# A nanobody against the allosteric domain of LeuA

An alanine sat at the heart of this site, offering its strand backbone as a hydrogen-bonding partner between a hydrophobic sheet face and an arginine-bearing helix. It belonged to the target, a Comamonadaceae protein containing the allosteric (dimerisation) domain of 2-isopropylmalate synthase LeuA. All structures and binding outcomes here were predicted by a model, not measured.

Target sequence: MSADGGYLGHRLFDAEGGQQGIELRLQGVDGQPQTRRGVGSGPVEAAVAALGLPLRIDSFEQKSLGHGAQAQSLAVIEAAWPGQPGTRFGAALHANTATAAVRAVLSAAARWGESGRKGN

Starting nanobody: QVQLQESGGGLVQAGDSLRLSCAASGRTISGIVVGWFRQAPGKEREFVAASNSDTAYADSVKGRFTISRNNAKNTVYLQMNSLKPEDTAVYYCVAFVPPEDYGDPSGIMELYWGQGTQVTVSS

The predicted pose of the binder on its target:
Amino acid sequence: MSADGGYLGHRLFDAEGGQQGIELRLQGVDGQPQTRRGVGSGPVEAAVAALGLPLRIDSFEQKSLGHGAQAQSLAVIEAAWPGQPGTRFGAALHANTATAAVRAVLSAAARWGESGRKGN
Amino acid sequence: QVQLQESGGGLVQAGDSLRLSCAASGRTISGIVVGWFRQAPGKEREFVAASNSDTAYADSVKGRFTISRNNAKNTVYLQMNSLKPEDTAVYYCVAFVPPEDYGDPSGIMELYWGQGTQVTVSS
């Protein structure tokens, strides 16, 4: 899977045991949409599980920009990959806080693969 | 691609003020989020403030720090008042750029960082 993920969307659901579930839709390298599923303690953890990558989330910040109907959530994720030095950041802006968080995970994952890509 | 250059850091006493500047080149900052993070020795890089048409602040700096921008000068500022020793850190400017510079509806952004400017607040 390319590092930018070819994000097509996601759906959050309540999983067994009170966990957060996600169905994550991605554009495959063959042009076919793929759905990946994961569960975790919250949307970030579920998204990492769905990606199936050995990405470690080192920090997560989320702040609201604006007010009323135009308010947006800015999510920022710092992540590390085993065997690579340092961390990389990803971010997303979206009115829905869980969506911003999930998309920030995808942004961070893209930093460890090339945007426009190497590998997956 | 955007390049960011911070300036205005230095050594000051507790209670003093400093103003940091972040000059952007390579693209306009109009319409994008630009902000500040900081990293103290031995700690994770943490959010300080961000601006687009509105602003956001970390709880630890609310009321003391003010972010502002001048789109005509392509520059973002961080006014830091009532500085404390715990504000000691390298301060990084960051631009949150949507892919392809057109405000991607997905809201996924690339981050471009400056090189950082040191702020040291002595007791």
């Amino acid at each position: 899977m390319s590092a930018d993920g070819g994000y097509l969307g996601h759906r959050l659901f309540d999983a067994e045991g009170g966990q957060q579930g996600i169905e994550l839709r991605l554009q495959g390298v063959d042009g076919q949409p793929q759905t990946r599923r994961g569960v975790g303690s919250g949307p970030v953890e579920a998204a990492v599980a769905a990606l199936g990558l050995p990405l470690r989330i080192d920090s997560f910040e989320q702040k609201s920009l604006g007010h009323g109907a135009q308010a947006q959530s800015l999510a920022v994720i710092e992540a590390a990959w085993p065997g690579q030095p340092g961390t990389r950041f990803g971010a997303a802006l979206h009115a829905n806080t869980a969506t911003a968080a999930v998309r920030a995970v995808l942004s961070a994952a893209a930093r460890w693969g090339e945007s426009g890509r190497k590998g997956n | 691609q955007v390049q960011l250059q911070e300036s205005g850091g230095g050594l000051v006493q507790a209670g003093d003020s400093l103003r940091l500047s972040c000059a952007a080149s390579g693209r306009t900052i109009s319409g994008i989020v630009v902000g500040w993070f900081r990293q103290a020795p031995g700690k994770e890089r943490e959010f300080v403030a961000a601006s687009n048409s509105d602003t956001a602040y970390a709880d630890s700096v609310k009321g003391r720090f003010t972010i502002s921008r001048n789109n005509a000068k392509n520059t973002v500022y961080l006014q830091m008042n009532s500085l404390k020793p715990e504000d000691t850190a390298v301060y990084y400017c960051v631009a949150f750029v949507p892919p392809e510079d057109y405000g991607d509806p997905s809201g996924i952004m690339e981050l471009y960082w400056g090189q950082g400017t040191q702020v040291t607040v002595s007791s």

Numbering runs sequentially along each chain, without an antibody scheme. The alanine was target A91, paired with the backbone of M109 in the binder's CDR3 loop. Binder framework residues also took part, with F37 against target V76, and R45 and W113 against target F89. Each mutant was compared with the reference, the best design up to that point.

## The sheet face and the paired strand

The first change, V33->W, replaced a CDR1 valine that only grazed target L65, L74 and L93. Predicted binding went sharply downward. The tryptophan rested on target L65, while contacts shifted around binder E44, E46, F47 and Y57, suggesting that the large ring fitted only by displacing the nanobody. The valine stayed.

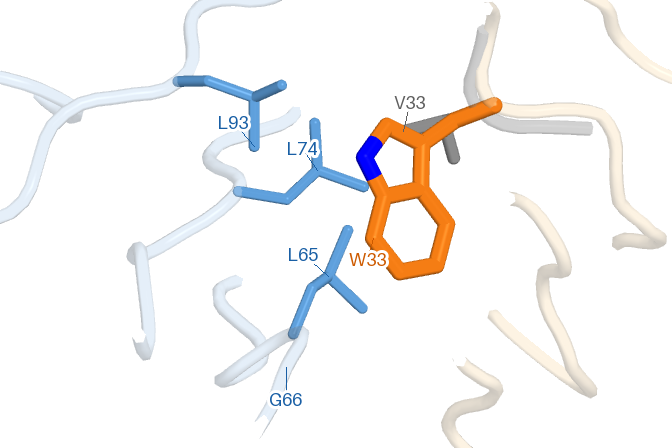
V33->W, with the old side chain in gray, the new one in orange, and target L65, G66, L74 and L93 in blue. Only one of the repeated predictions is pictured each time, with dashes for its possible hydrogen bonds; the text counts only contacts that most of the models share.

The next mutant combined D54->N in CDR2 with M109->L. The aspartate had lain against target L65 and G66. The methionine had touched target A91, A92 and L93, its backbone bonding to A91 and S107. Predicted engagement intensified, and this mutant became the reference. N54 kept the same neighbors, and L109 kept both hydrogen bonds but lost target L93. Removing a charge beside a leucine might have helped, but the contacts did not explain the gain or single out either change.

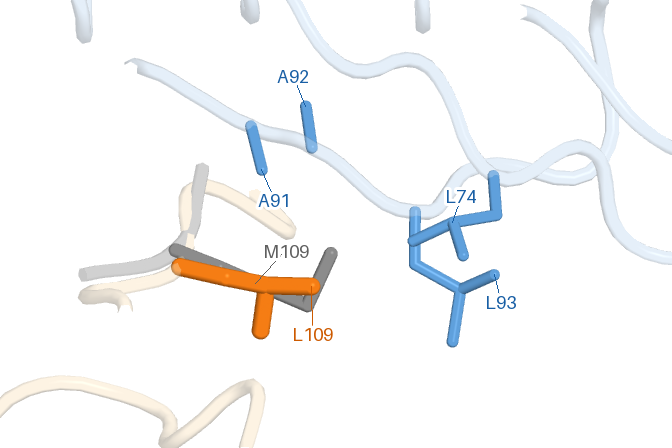
M109->L beside target L74, A91, A92 and L93.

## CDR3 and the helix

D101->R reversed the charge of a CDR3 residue with no steady partner. In the model it seemed not to matter for binding, and it was not kept. The arginine merely brushed target S2, probably too peripheral a contact to count.

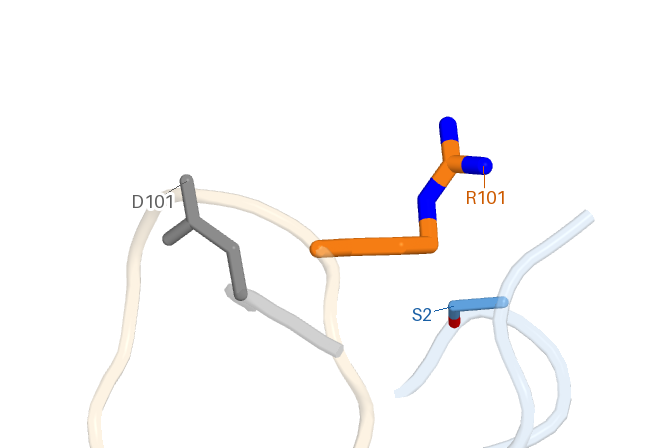
D101->R near target S2.

P99->D replaced another CDR3 residue without a lasting contact. The computed verdict was beneficial, and the change joined the reference. D99 formed a salt bridge with target R111. Elsewhere, binder Y102 settled against target Y7, binder E110 met target R111, and binder F47 traded packing on target E61 for a backbone hydrogen bond. Charge pairing was the likeliest reason for the gain, though removing proline may also have let the loop adjust.

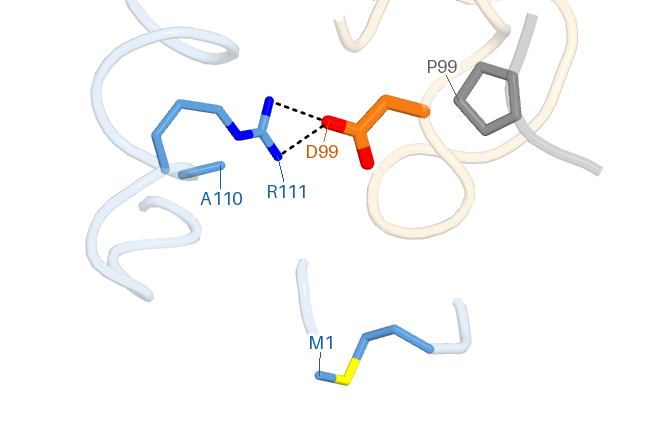
P99->D with target M1, A110 and R111.

## The center of the interface

S106->I and L109->W came together. The serine's backbone had bonded to target R103, while the leucine had paired with target A91 and touched A92. Following these changes, the nanobody was predicted to bind far more weakly, and both were dropped. I106 lay against target Y7 and R103, and W109 reached target L93, but the backbone bonds to R103 and A91 were gone. Extra hydrophobic contact apparently could not make up for them, although neither change was tested alone.

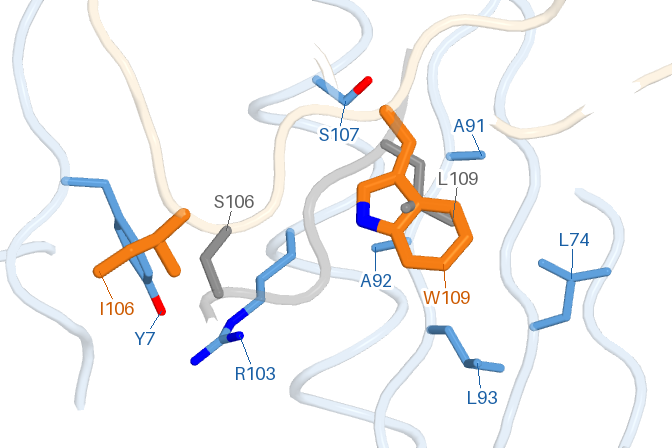
S106->I and L109->W among target Y7, A91, A92, L93, R103 and S107.

F96->G and I108->T altered two hydrophobic CDR3 residues. The phenylalanine had covered target L74, V76 and A91, and the isoleucine target Y7, R103 and S107. The model's estimate was that the pair greatly weakened binding, so the reference stood. G96 had no stable contact and T108 retained only target S107. Lost packing on both sheet and helix probably outweighed a new salt bridge from binder D104 to target R103, with each change's share unknown.

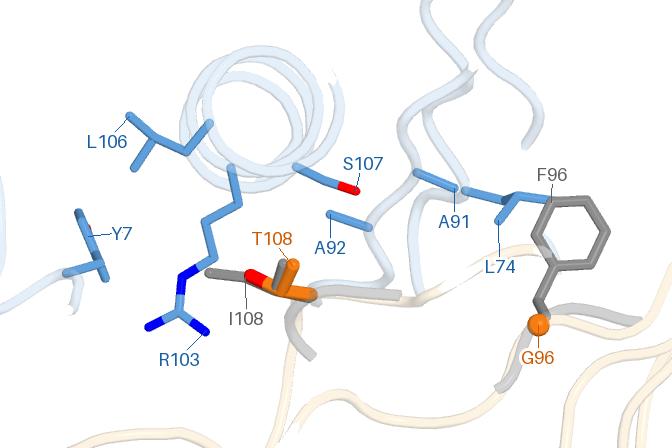
F96->G and I108->T with target Y7, L74, A91, R103 and S107.

## The rim of the site

D101->R was tried again, now alongside D99, where the old aspartate lightly touched target G5 and G6. Predicted binding moved in neither direction, and D101 stayed. The arginine bonded to the backbone of target A110 but approached the positive target R111, so attraction and repulsion may have cancelled.

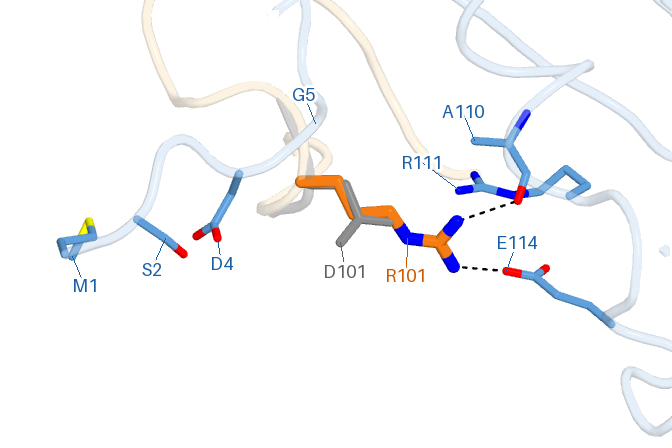
D101->R with target G5, A110, R111 and E114.

N54->D was paired with Y102->F. The asparagine had touched target L65 and G66, and the CDR3 tyrosine had lain on target Y7 and L106, bonding to the latter's backbone. Modelled engagement remained about steady, and neither change was adopted. D54 kept the same contacts, while F102 lost the hydrogen bond but held its packing and added target A110. The ring thus seemed more important than its hydroxyl.

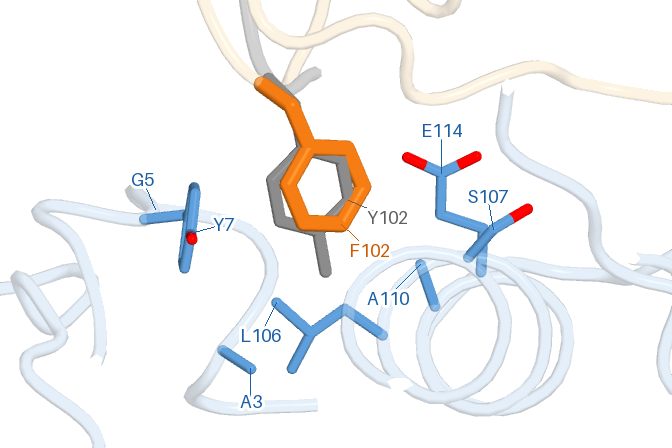
Y102->F beside target Y7, L106 and A110.

S51->R in CDR2 came with D101->G. The serine had skimmed target L65, and the aspartate target G5 and G6. The pair seemed to make little difference to predicted binding and was set aside. R51 still only skimmed L65 and G101 had no steady partner, suggesting that neither position bore much load.

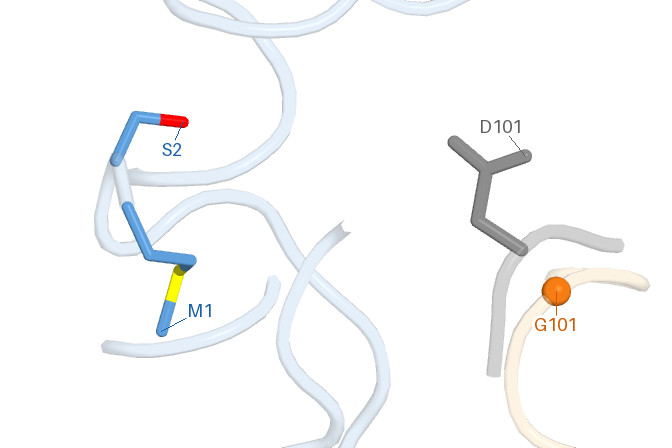
D101->G near target M1 and S2.

E100->P replaced a CDR3 glutamate that had no regular contact with the target. The computed verdict was inconsequential, so E100 remained. The proline met target R117 while binder E110 lost its contact with target R111, possibly an even trade.

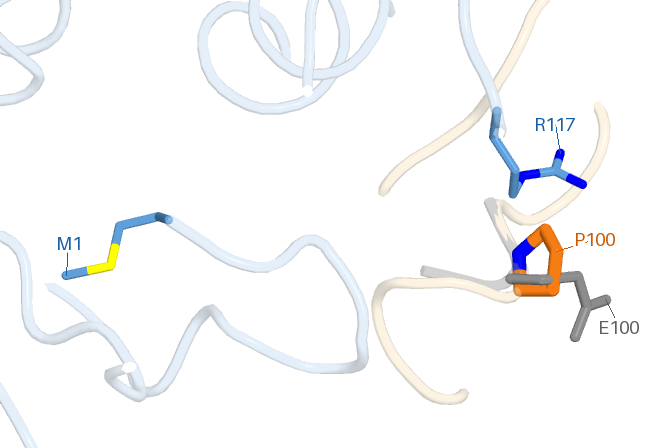
E100->P with target M1 and R117.

## Along the strands

S106->P changed the serine whose backbone bonded to target R103. Afterward, the nanobody was predicted to bind about as strongly as before, and the reference was retained. The proline made no persistent contact, so that bond appeared dispensable. This cast suspicion on L109->W in the earlier double mutant, without clearing S106->I.

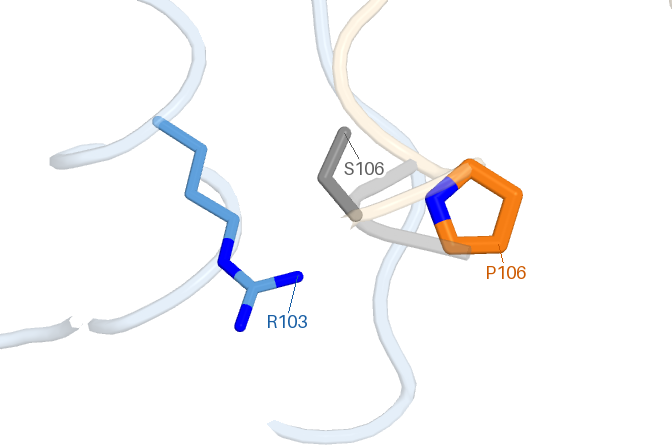
S106->P beside target R103.

Y57->N in CDR2 accompanied L109->I. The tyrosine had only brushed target K63, whereas the leucine had sat on target A91 and A92, paired with the A91 backbone. The expectation from the model was much weaker binding, and the mutant was discarded. N57 lost contact, and I109 kept its packing but not the pairing. The salt bridge from binder D99 to target R111 also vanished, as did the contact of binder Y102 with target Y7. Isoleucine branches next to the backbone and may have distorted the loop, though Y57->N could have contributed.

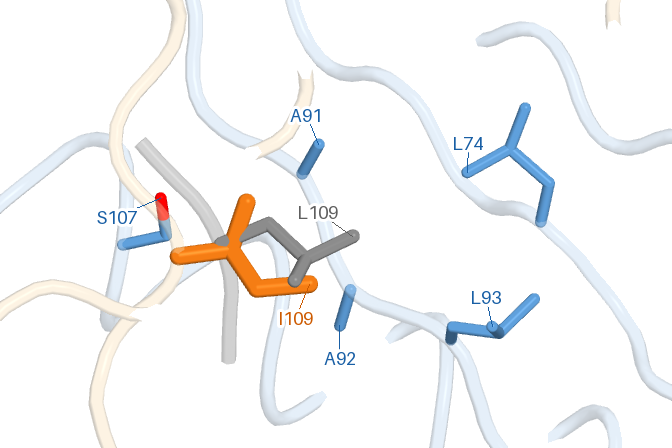
L109->I with target A91, A92, L93 and S107.

F96->Y added a hydroxyl to the ring covering target L74, V76 and A91. Predicted binding stayed roughly level, and F96 was kept. Tyrosine covered the same residues, while binder F47 went from bonding to packing against target E61. Either aromatic ring apparently served this hydrophobic patch, which glycine had left uncovered.

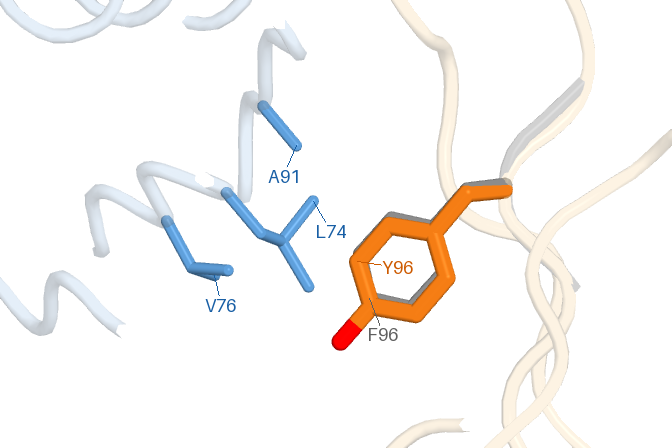
F96->Y against target L74, V76 and A91.

N54->D returned with A56->M, also in CDR2. Both old residues had rested on target L65, and the asparagine on G66 too. Predicted engagement faded, so neither change was carried forward. M56 spread over target K63, S64 and L65, while D54 held only G66. Since N54->D had been tolerated alongside Y102->F, the longer methionine may have pushed its neighbor off L65, but it was never tested alone.

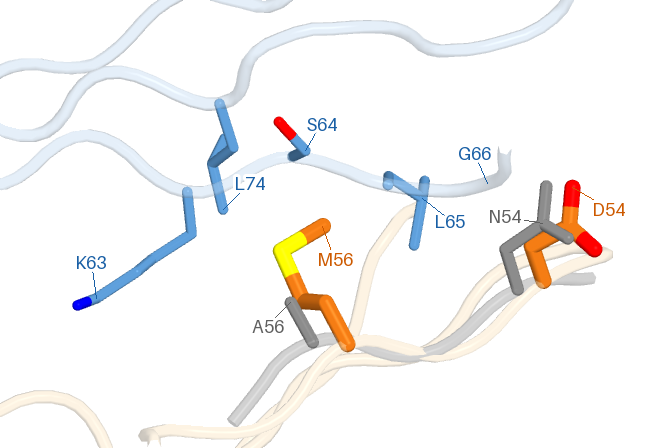
N54->D and A56->M along target K63, S64, L65 and G66.

L109->M restored the starting residue where leucine had touched target A91 and A92. It seemed not to matter for modelled binding, and leucine stayed. Methionine preserved the backbone bonds to target A91 and S107 and regained L93, so both side chains appeared compatible with strand pairing. That pointed toward D54->N for the early gain, but only tentatively, because reversing it alongside Y102->F had cost little.

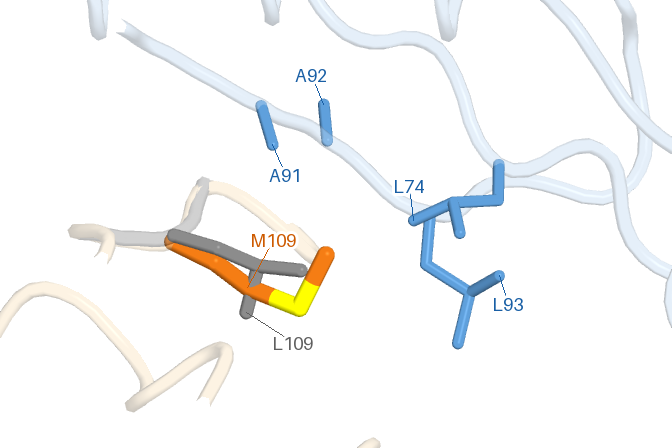
L109->M beside target L74, A91, A92 and L93.

## The whole interface

The best design carried D54->N, P99->D and M109->L. It was predicted to bind better than the starting nanobody, with a confidently modelled interface.

Final sequence: QVQLQESGGGLVQAGDSLRLSCAASGRTISGIVVGWFRQAPGKEREFVAASNSNTAYADSVKGRFTISRNNAKNTVYLQMNSLKPEDTAVYYCVAFVPDEDYGDPSGILELYWGQGTQVTVSS

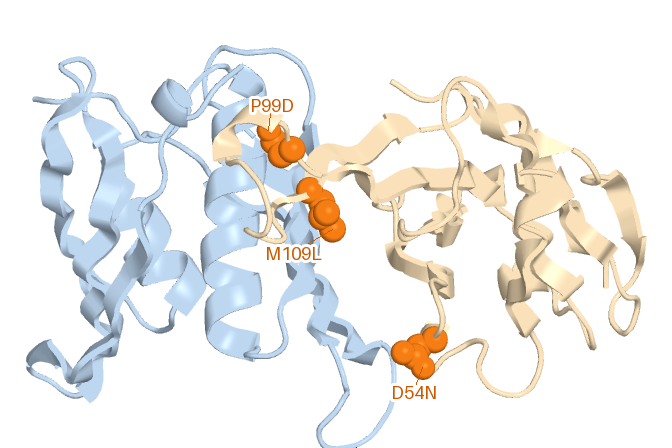
The final complex, with the target in pale blue, the binder in pale orange, and side chains that differ from the start as orange spheres.

The predictions favored a CDR3 that paired its backbone with the target strand, binder G107 to L93 and position 109 to A91. Leucine or methionine at 109 preserved that pairing. They also favored an aromatic ring at binder 96 over target L74 and V76, a hydrophobic isoleucine at 108 against the helix, and a ring at 102 beside target Y7. Aspartate at 99, facing target R111, was the only gain traced to a single change. The framework contacts with target V76 and F89 persisted but were never varied.

Binder positions 51, 100 and 101 tolerated the changes tried, and 106 accepted proline. The predictions argued against tryptophan at 33 and, on the less certain evidence of double mutants, against methionine at 56, tryptophan or isoleucine at 109, and shrinking 96 and 108 together.